Editing a minibinder against a urease superfamily hydrolase

The target is a urease superfamily metal-dependent hydrolase from Xanthomonadaceae.

Target sequence: MDRASGLAALNTVLTTRLASRTAIAVAVGVHPSQVSRIAAGHFKKLEGHALRVCKFAQNLLLQHGSEGNAQVEALGRKMLELVSSRPEVATALNVMLDAMLNQAPGGRLAGPRPG

Starting binder: MSELEKQNAALGFLDPEAEAEVIEDTKGFEKLVGEAAKTDNPEAKRYFLRGAFILLSRIVDILLEEAKAAQ

Backbone model:
């Protein structure tokens, strides 16, 4: 695990609220302020507490996503159900996603850029 | 008129707690997509995108459950 991927795993877990800072701290055996410092990248080498915290986050993400294709298929079915039952809500979600993806730097994650 | 006004109007059927969660998860989704676009580290990009899909799935779940309850 390199520093960039460890930080990405930790910040993803916190942003998705898969675990709180306190929950991570309890599970790893550190103070919650250490989790916050590590998430901000305030450490020299990815070792000791920083490694344990980032590894915990990585494992949590891998457990949650172990069935990746099944999860994408399930999301697709839910989107189709939403479109047929509440098309105005599905349209609003699509507009929201387009707005966010068109603001991303580089734009490659949003697919082809408009215009 | 604005994209925000259109989004708010379409979400008016949600109860306040569900609306607050959709708003929070949308902000998280935008953050993680932005982080994925900025990094050249392929493993980091995969983690950010994984989180973005988790939040999108959660948003869709909320919208679908609330849509069913409103019927």
């Amino acid at each position: 695990m390199d520093r960039a991927s460890g930080l990405a795993a930790l910040n993803t877990v916190l942003t998705t609220r898969l675990a709180s800072r306190t929950a991570i701290a309890v599970a790893v055996g550190v103070h919650p302020s250490q989790v916050s410092r590590i998430a901000a990248g305030h450490f020299k080498k990815l070792e000791g507490h920083a490694l344990r915290v980032c590894k915990f986050a990585q494992n949590l993400l891998l457990q949650h996503g172990s069935e990746g294709n099944a999860q994408v298929e399930a999301l697709g079915r839910k989107m189709l159900e939403l479109v047929s039952s509440r098309p105005e809500v599905a349209t609003a979600l699509n507009v929201m996603l387009d707005a966010m993806l068109n603001q991303a730097p580089g734009g490659r994650l949003a697919g082809p850029r408009p215009g | 008129m604005s994209e925000l006004e259109k989004q708010n109007a379409a979400l008016g059927f949600l109860d306040p707690e569900a609306e607050a969660e959709v708003i929070e998860d949308t902000k998280g989704f935008e953050k993680l997509v932005g982080e994925a676009a900025k990094t050249d580290n392929p493993e980091a990009k995969r983690y950010f995108l994984r989180g973005a899909f988790i939040l999108l799935s959660r948003i869709v779940d909320i919208l679908l459950e609330e849509a069913k309850a409103a019927q």

All structures and binding effects described here come from prediction, and none was measured.

1. The first design carried R50M, in the binder's third helix, where Arg50 only grazed the target's Gly65. Predicted affinity was essentially unchanged. Met50 rested against the target's Leu61, a reasonable hydrophobic pairing that apparently added too little to matter, and the edit was not kept.

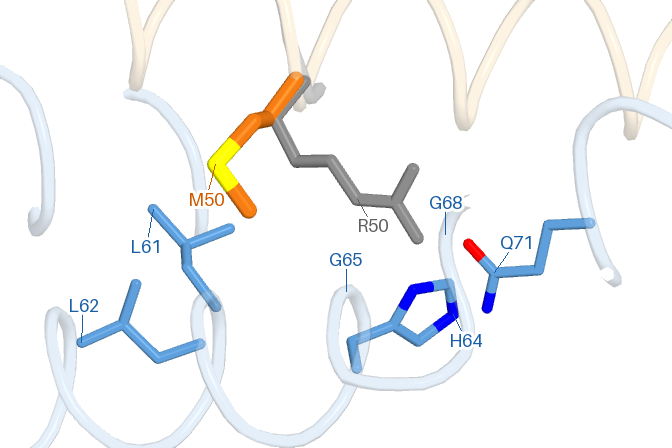
R50M near the target's Leu61 and Gly65, with the old side chain gray, the new one orange and target residues blue, as in all close-ups. Throughout, dashed lines are the polar contacts of just the one model drawn; the description keeps to bonds found in a majority of the models.

2. L63F enlarged a third-helix leucine that lay against the target's Val89 and Leu93. This design performed about as well in silico as the starting binder. Phe63 kept the same partners, while the binder shifted and its Ala67 gained a backbone hydrogen bond with the target's Arg86. The patch seemed to accept either hydrophobic side chain, so Leu63 stayed.

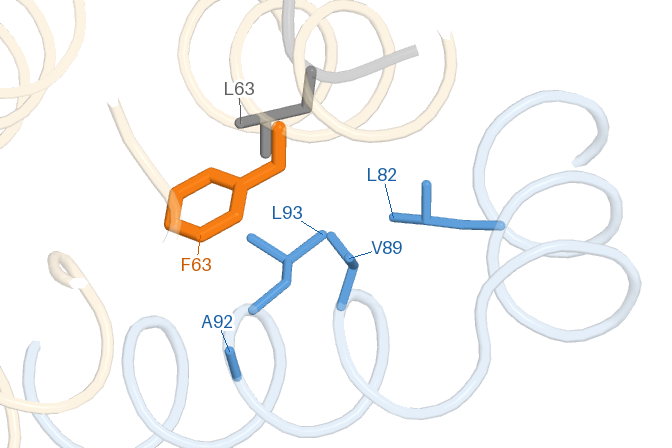
L63F with the target's Leu82, Val89, Ala92 and Leu93.

3. Next door, Leu64 contacted the target's Lys78, Glu81 and Leu82, and L64E made it acidic. Predicted affinity held steady. Glu64 still touched Leu82 but sat near the like charge of Glu81. The binder also moved, bringing its Ala10, Val22 and Glu30 onto the target's Val95, Met96 and Gln103, respectively, which may have offset the repulsion. The edit was dropped.

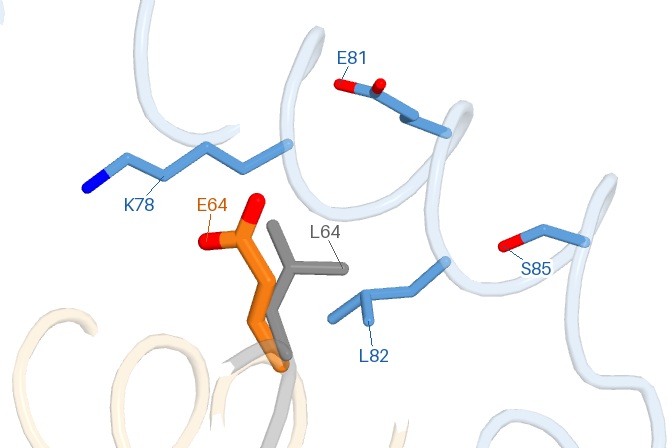
L64E among the target's Lys78, Glu81, Leu82 and Ser85.

4. F13K put a charge in the loop after the binder's first helix, where Phe13 leaned on the target's Val89. The design was predicted to bind about as tightly as before. Lys13 found no lasting partner, but the binder's Leu11 reached Val89 and its Gln7 met the target's Ala92 and Val95. Those neighbors possibly covered for the lost ring. Phe13 was retained.

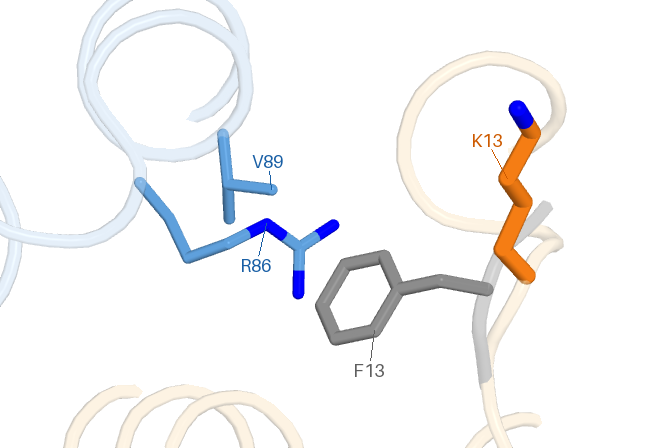
F13K beside the target's Arg86 and Val89.

5. Near the binder's C-terminus, A70E replaced an alanine that just brushed the target's Arg86. No real change in predicted affinity followed, although Glu70 lay along Arg86 and formed a salt bridge with it. Exposed ion pairs often gain little over their interactions with water, which may have been the case here. The edit was set aside.

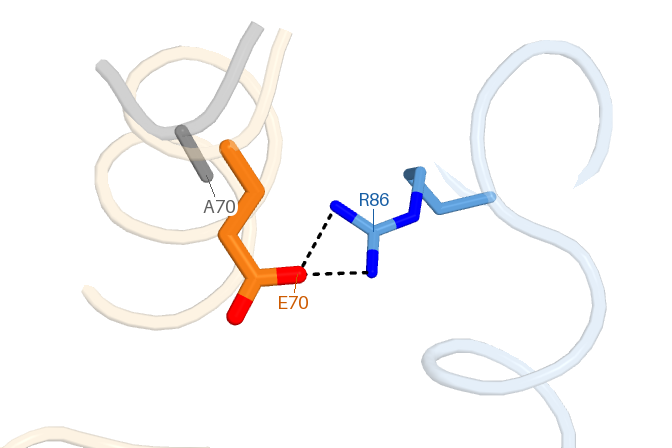
A70E and the target's Arg86.

6. K31R exchanged one basic residue for another in the second helix, where Lys31 had only marginal contact with the target's Thr15. In silico, the design was on a par with the starting binder. Arg31 hydrogen-bonded to Thr15, probably at too exposed a spot to help, and was not carried forward.

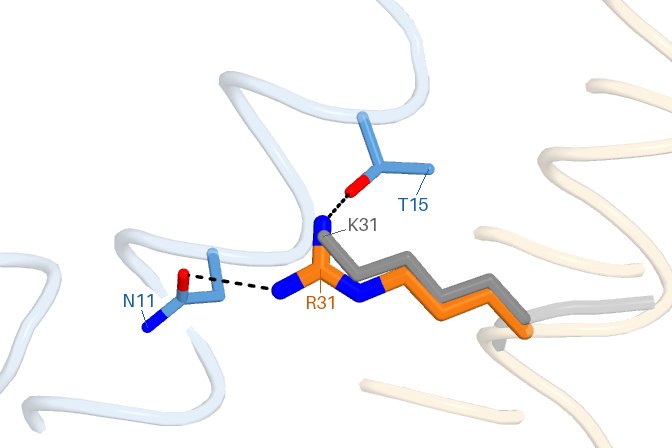
K31R near the target's Asn11 and Thr15.

7. L64I returned to the leucine lying against the target's Lys78, Glu81 and Leu82. Predicted affinity stayed level. Ile64 preserved those contacts, and the binder's Ser57 gained a hydrogen bond to Lys78. With both isoleucine and glutamate tolerated, the position looked undemanding, and Leu64 remained.

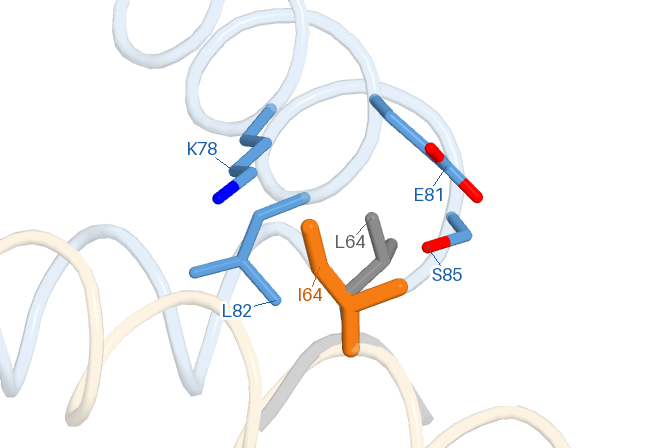
L64I with the target's Lys78, Glu81, Leu82 and Ser85.

8. Late in the third helix, Lys68 formed a salt bridge with the target's Glu81, and K68R changed it to arginine. The predicted binding strength was much the same. Arg68 made the same bridge, while the binder repositioned and its Arg50 reached the target's Leu61. The two cations seemed interchangeable, so the starting binder was still the best design so far.

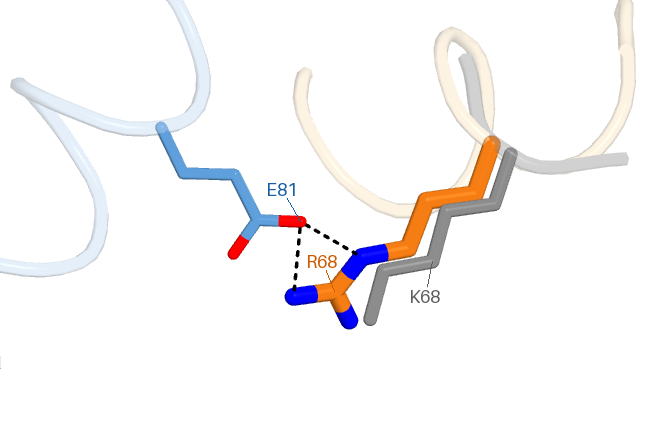
K68R opposite the target's Glu81.

9. F29D substituted a small acid for the second-helix phenylalanine that rested on the target's Leu97 and Met100. Predicted affinity hardly moved. Asp29 scarcely reached Met100, but the binder's Val33 picked up the target's Met100 and Gln103, and its Glu3 met Val95. Either these contacts compensated or Phe29 had been contributing little. The edit was not adopted.

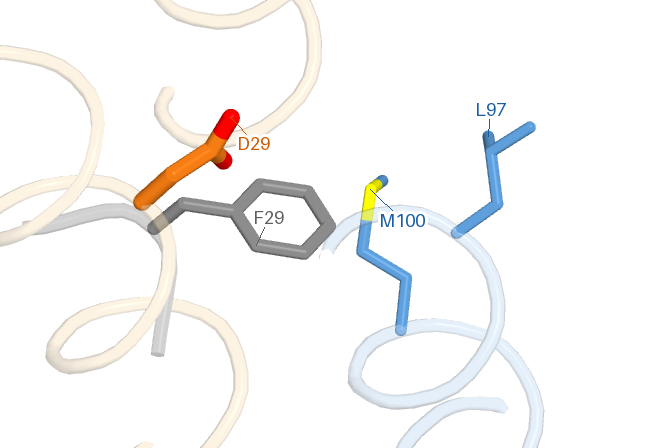
F29D near the target's Leu97 and Met100.

10. F29W gave the same phenylalanine, against the target's Leu97 and Met100, a larger ring system. Predicted affinity rose. Trp29 spread across the target's Met96, Ala99 and Met100, and the binder settled into a different position. Its Leu4 now touched the target's Ala92, its Val33 touched Ala99, and its Lys45 hydrogen-bonded to Gln103. The broad indole probably covered this nonpolar helix face better, with the repositioning perhaps contributing too. This became the best design so far, and the following designs carried F29W.

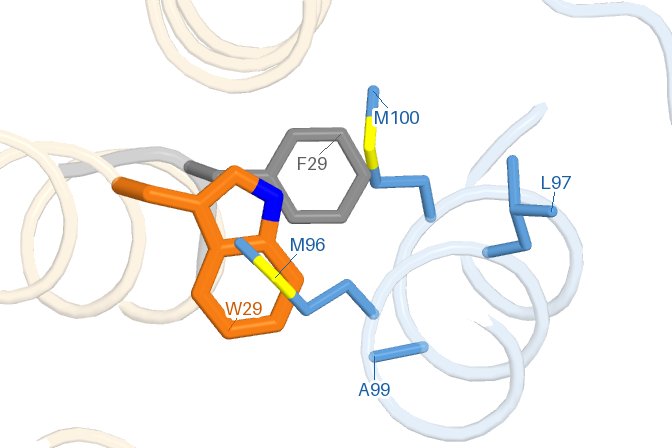
F29W with the target's Met96, Leu97, Ala99 and Met100.

11. G51Y added a large side chain in the third helix, where Gly51 made only faint contact with the target's Thr12 and Thr16. The design was predicted to bind much more weakly than the best design so far. Tyr51 touched the target's Thr12, Thr16, Leu61 and His64 and hydrogen-bonded to the Leu61 backbone, and the binder's Lys31 and Arg50 gained contacts too. However, the binder's Tyr47 lost its backbone hydrogen bond with Thr12, its Ile54 left Thr16, and its Phe53 left the target's Gln71. The ring likely wedged apart surfaces that glycine had allowed to sit close, so Gly51 stayed.

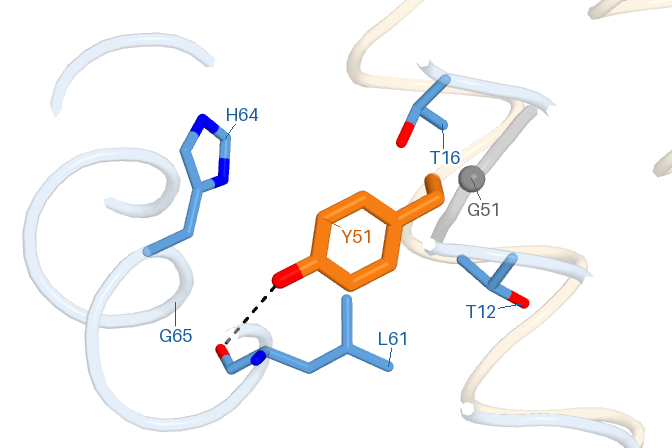
G51Y amid the target's Thr12, Thr16, Leu61, His64 and Gly65.

12. Further along that helix, I59D replaced an isoleucine that lightly touched the target's Met96. Predicted affinity fell sharply. Asp59 made no consistent contact with the target. The binder's Leu4 came off the target's Ala92 and Met96, and its Trp29 came off Ala99, despite new contacts from its Val33, Lys45 and Ser57. Ile59 may have supported the binder's own hydrophobic core, where a charge would disturb how the helices were presented. The edit was discarded.

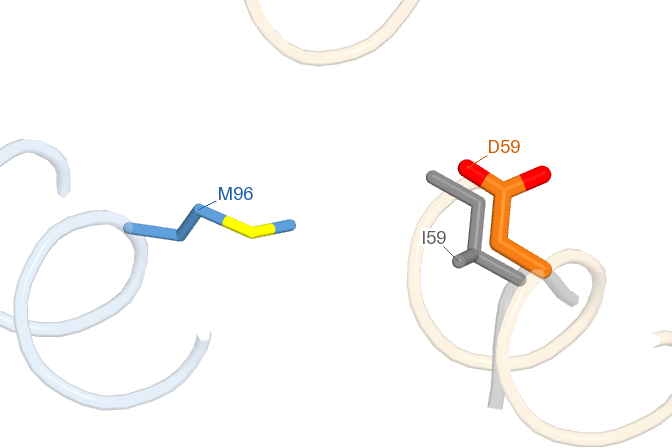
I59D near the target's Met96.

13. F13M revisited the loop phenylalanine, which by now contacted the target's Arg86 as well as Val89. The design matched the best design so far in silico. Met13 had no stable hold on the target. Elsewhere, the binder's Ala37 and Phe53 gained the target's Gln103 and Leu109, respectively, while its Leu56 lost Met79. As with lysine, the ring appeared dispensable, but nothing favored replacing it.

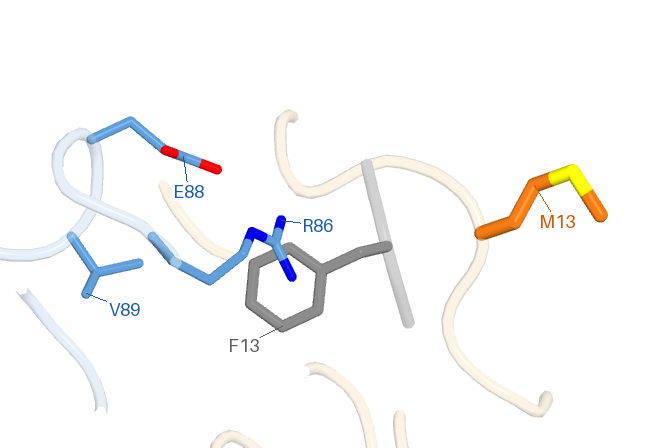
F13M beside the target's Arg86, Glu88 and Val89.

14. In the first helix, Q7E put a charge on a glutamine that just skimmed the target's Ala92. Predicted affinity was about the same. Glu7 did not engage the target, suggesting a mostly solvent-facing position, and the edit was left out.

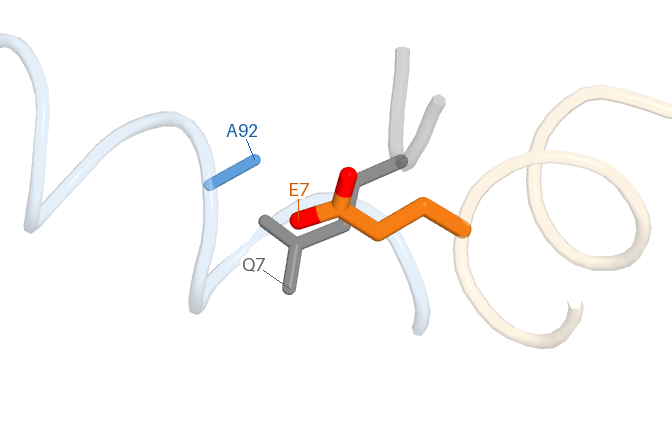
Q7E near the target's Ala92.

15. N8M changed the next residue, an asparagine with no persistent target contact. This design outperformed the best design so far in silico. Met8 lay against the target's Ala92, while the binder's Gln71 gained a hydrogen bond to the target's Ser85 and its Leu56 lost contact with Met79. The longer, nonpolar side chain probably reached hydrophobic surface that asparagine could not use. With F29W and N8M together, this became the new best design so far.

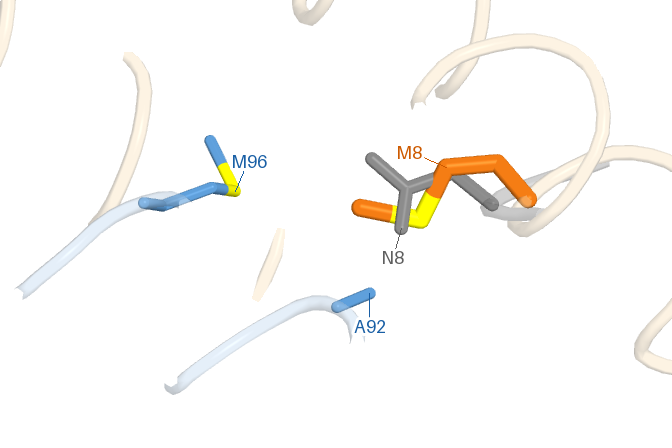
N8M with the target's Ala92 and Met96.

16. W29L shrank the tryptophan that spanned the target's Met96, Ala99 and Met100. Predicted affinity decreased. Leu29 reached only Met96. The binder's Phe13 also lost the target's Arg86 and Val89, and its Lys45 lost the hydrogen bond to Gln103, although its Leu11 and Ala67 gained contacts with Arg86. Since phenylalanine and aspartate had performed alike, the advantage seemed to lie in tryptophan's breadth rather than in hydrophobicity alone. Trp29 was kept.

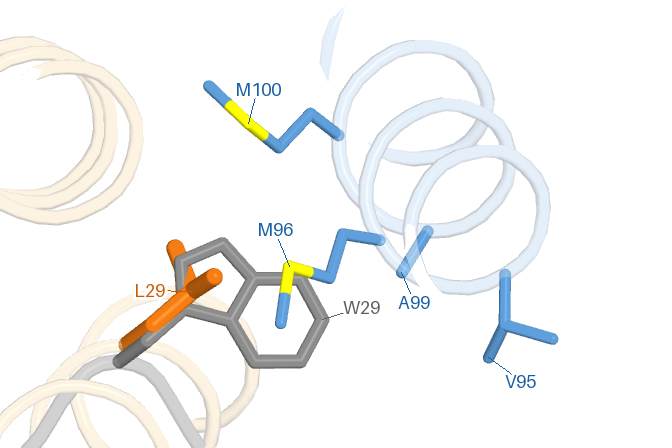
W29L against the target's Val95, Met96, Ala99 and Met100.

17. K68Q removed the charge from the lysine that was salt-bridged to the target's Glu81. The design was predicted to bind about equally well. Gln68 hydrogen-bonded to Glu81 instead. Together with the arginine result, this suggested that a positive charge was optional here. Lys68 remained.

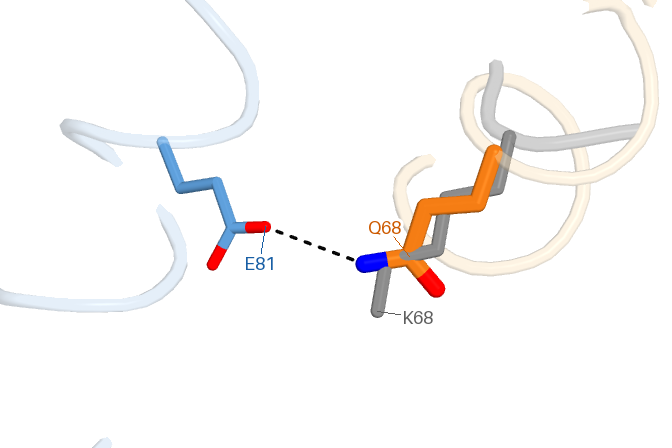
K68Q opposite the target's Glu81.

18. R58M replaced a third-helix arginine that hydrogen-bonded to the backbone of the target's Thr16. Predicted affinity neither rose nor fell appreciably. Met58 only grazed the target's Thr16 and Arg17. The lost bond may have been worth little, or been balanced by removing a positive charge that had sat near Arg17 in the starting complex. The edit was not kept.

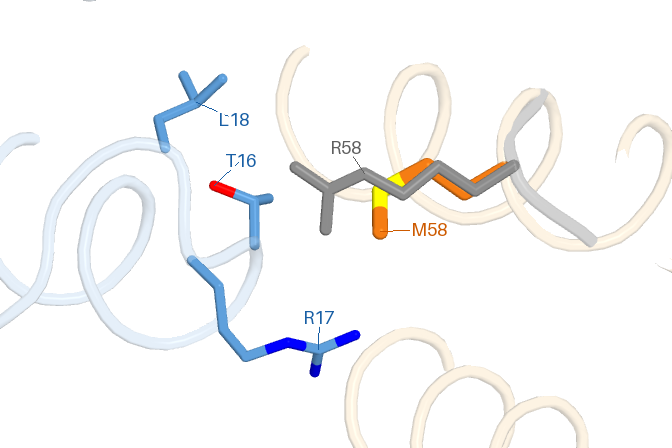
R58M near the target's Thr16, Arg17 and Leu18.

The best design overall was design 15, carrying F29W and N8M. It was predicted to bind much more tightly than the starting binder, and its interface was modelled with confidence.

Final binder: MSELEKQMAALGFLDPEAEAEVIEDTKGWEKLVGEAAKTDNPEAKRYFLRGAFILLSRIVDILLEEAKAAQ

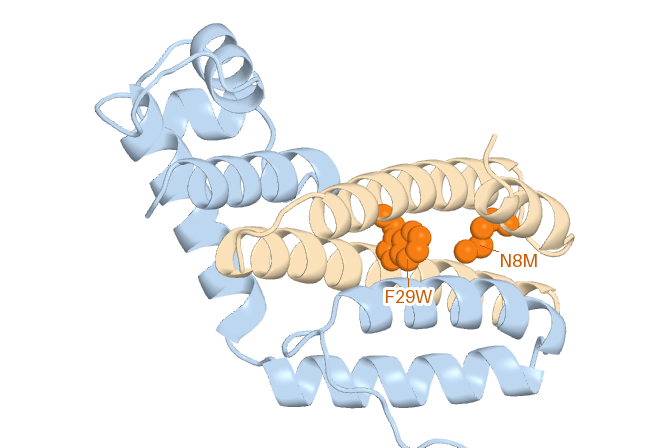
The final complex, with the target pale blue, the binder pale orange and the side chains that differ from the start as orange spheres.

The predictions favored nonpolar coverage of the target helix running from Val89 to Met100. That meant a broad aromatic at binder position 29, where tryptophan lay over Met96, Ala99 and Met100, and a long hydrophobic side chain at position 8, where methionine reached Ala92. The binder's Leu4 and Leu11 extended this coverage.

The third helix carried much of the remaining modelled interface. Its Tyr47 lay along the target's Ser5, Ala8, Ala9 and Leu61 and hydrogen-bonded with Thr12 and Gln58. Its Ile54 and Leu55 met the target's Thr16, and its Phe53, Leu56 and Val60 gathered around Leu75. None of these was edited, so their individual importance was untested.

The predictions argued against bulk at binder position 51, a charge in place of Ile59, and shrinking Trp29 to leucine, so they favored keeping glycine, a hydrophobic residue and tryptophan at those sites. The substitutions tried at positions 7, 13, 31, 50, 58, 63, 64, 68 and 70 made little difference, even when they added a salt bridge or hydrogen bond. Overall, the predictions favored covering more of the target's hydrophobic surface while preserving the close fit of the binder's third helix.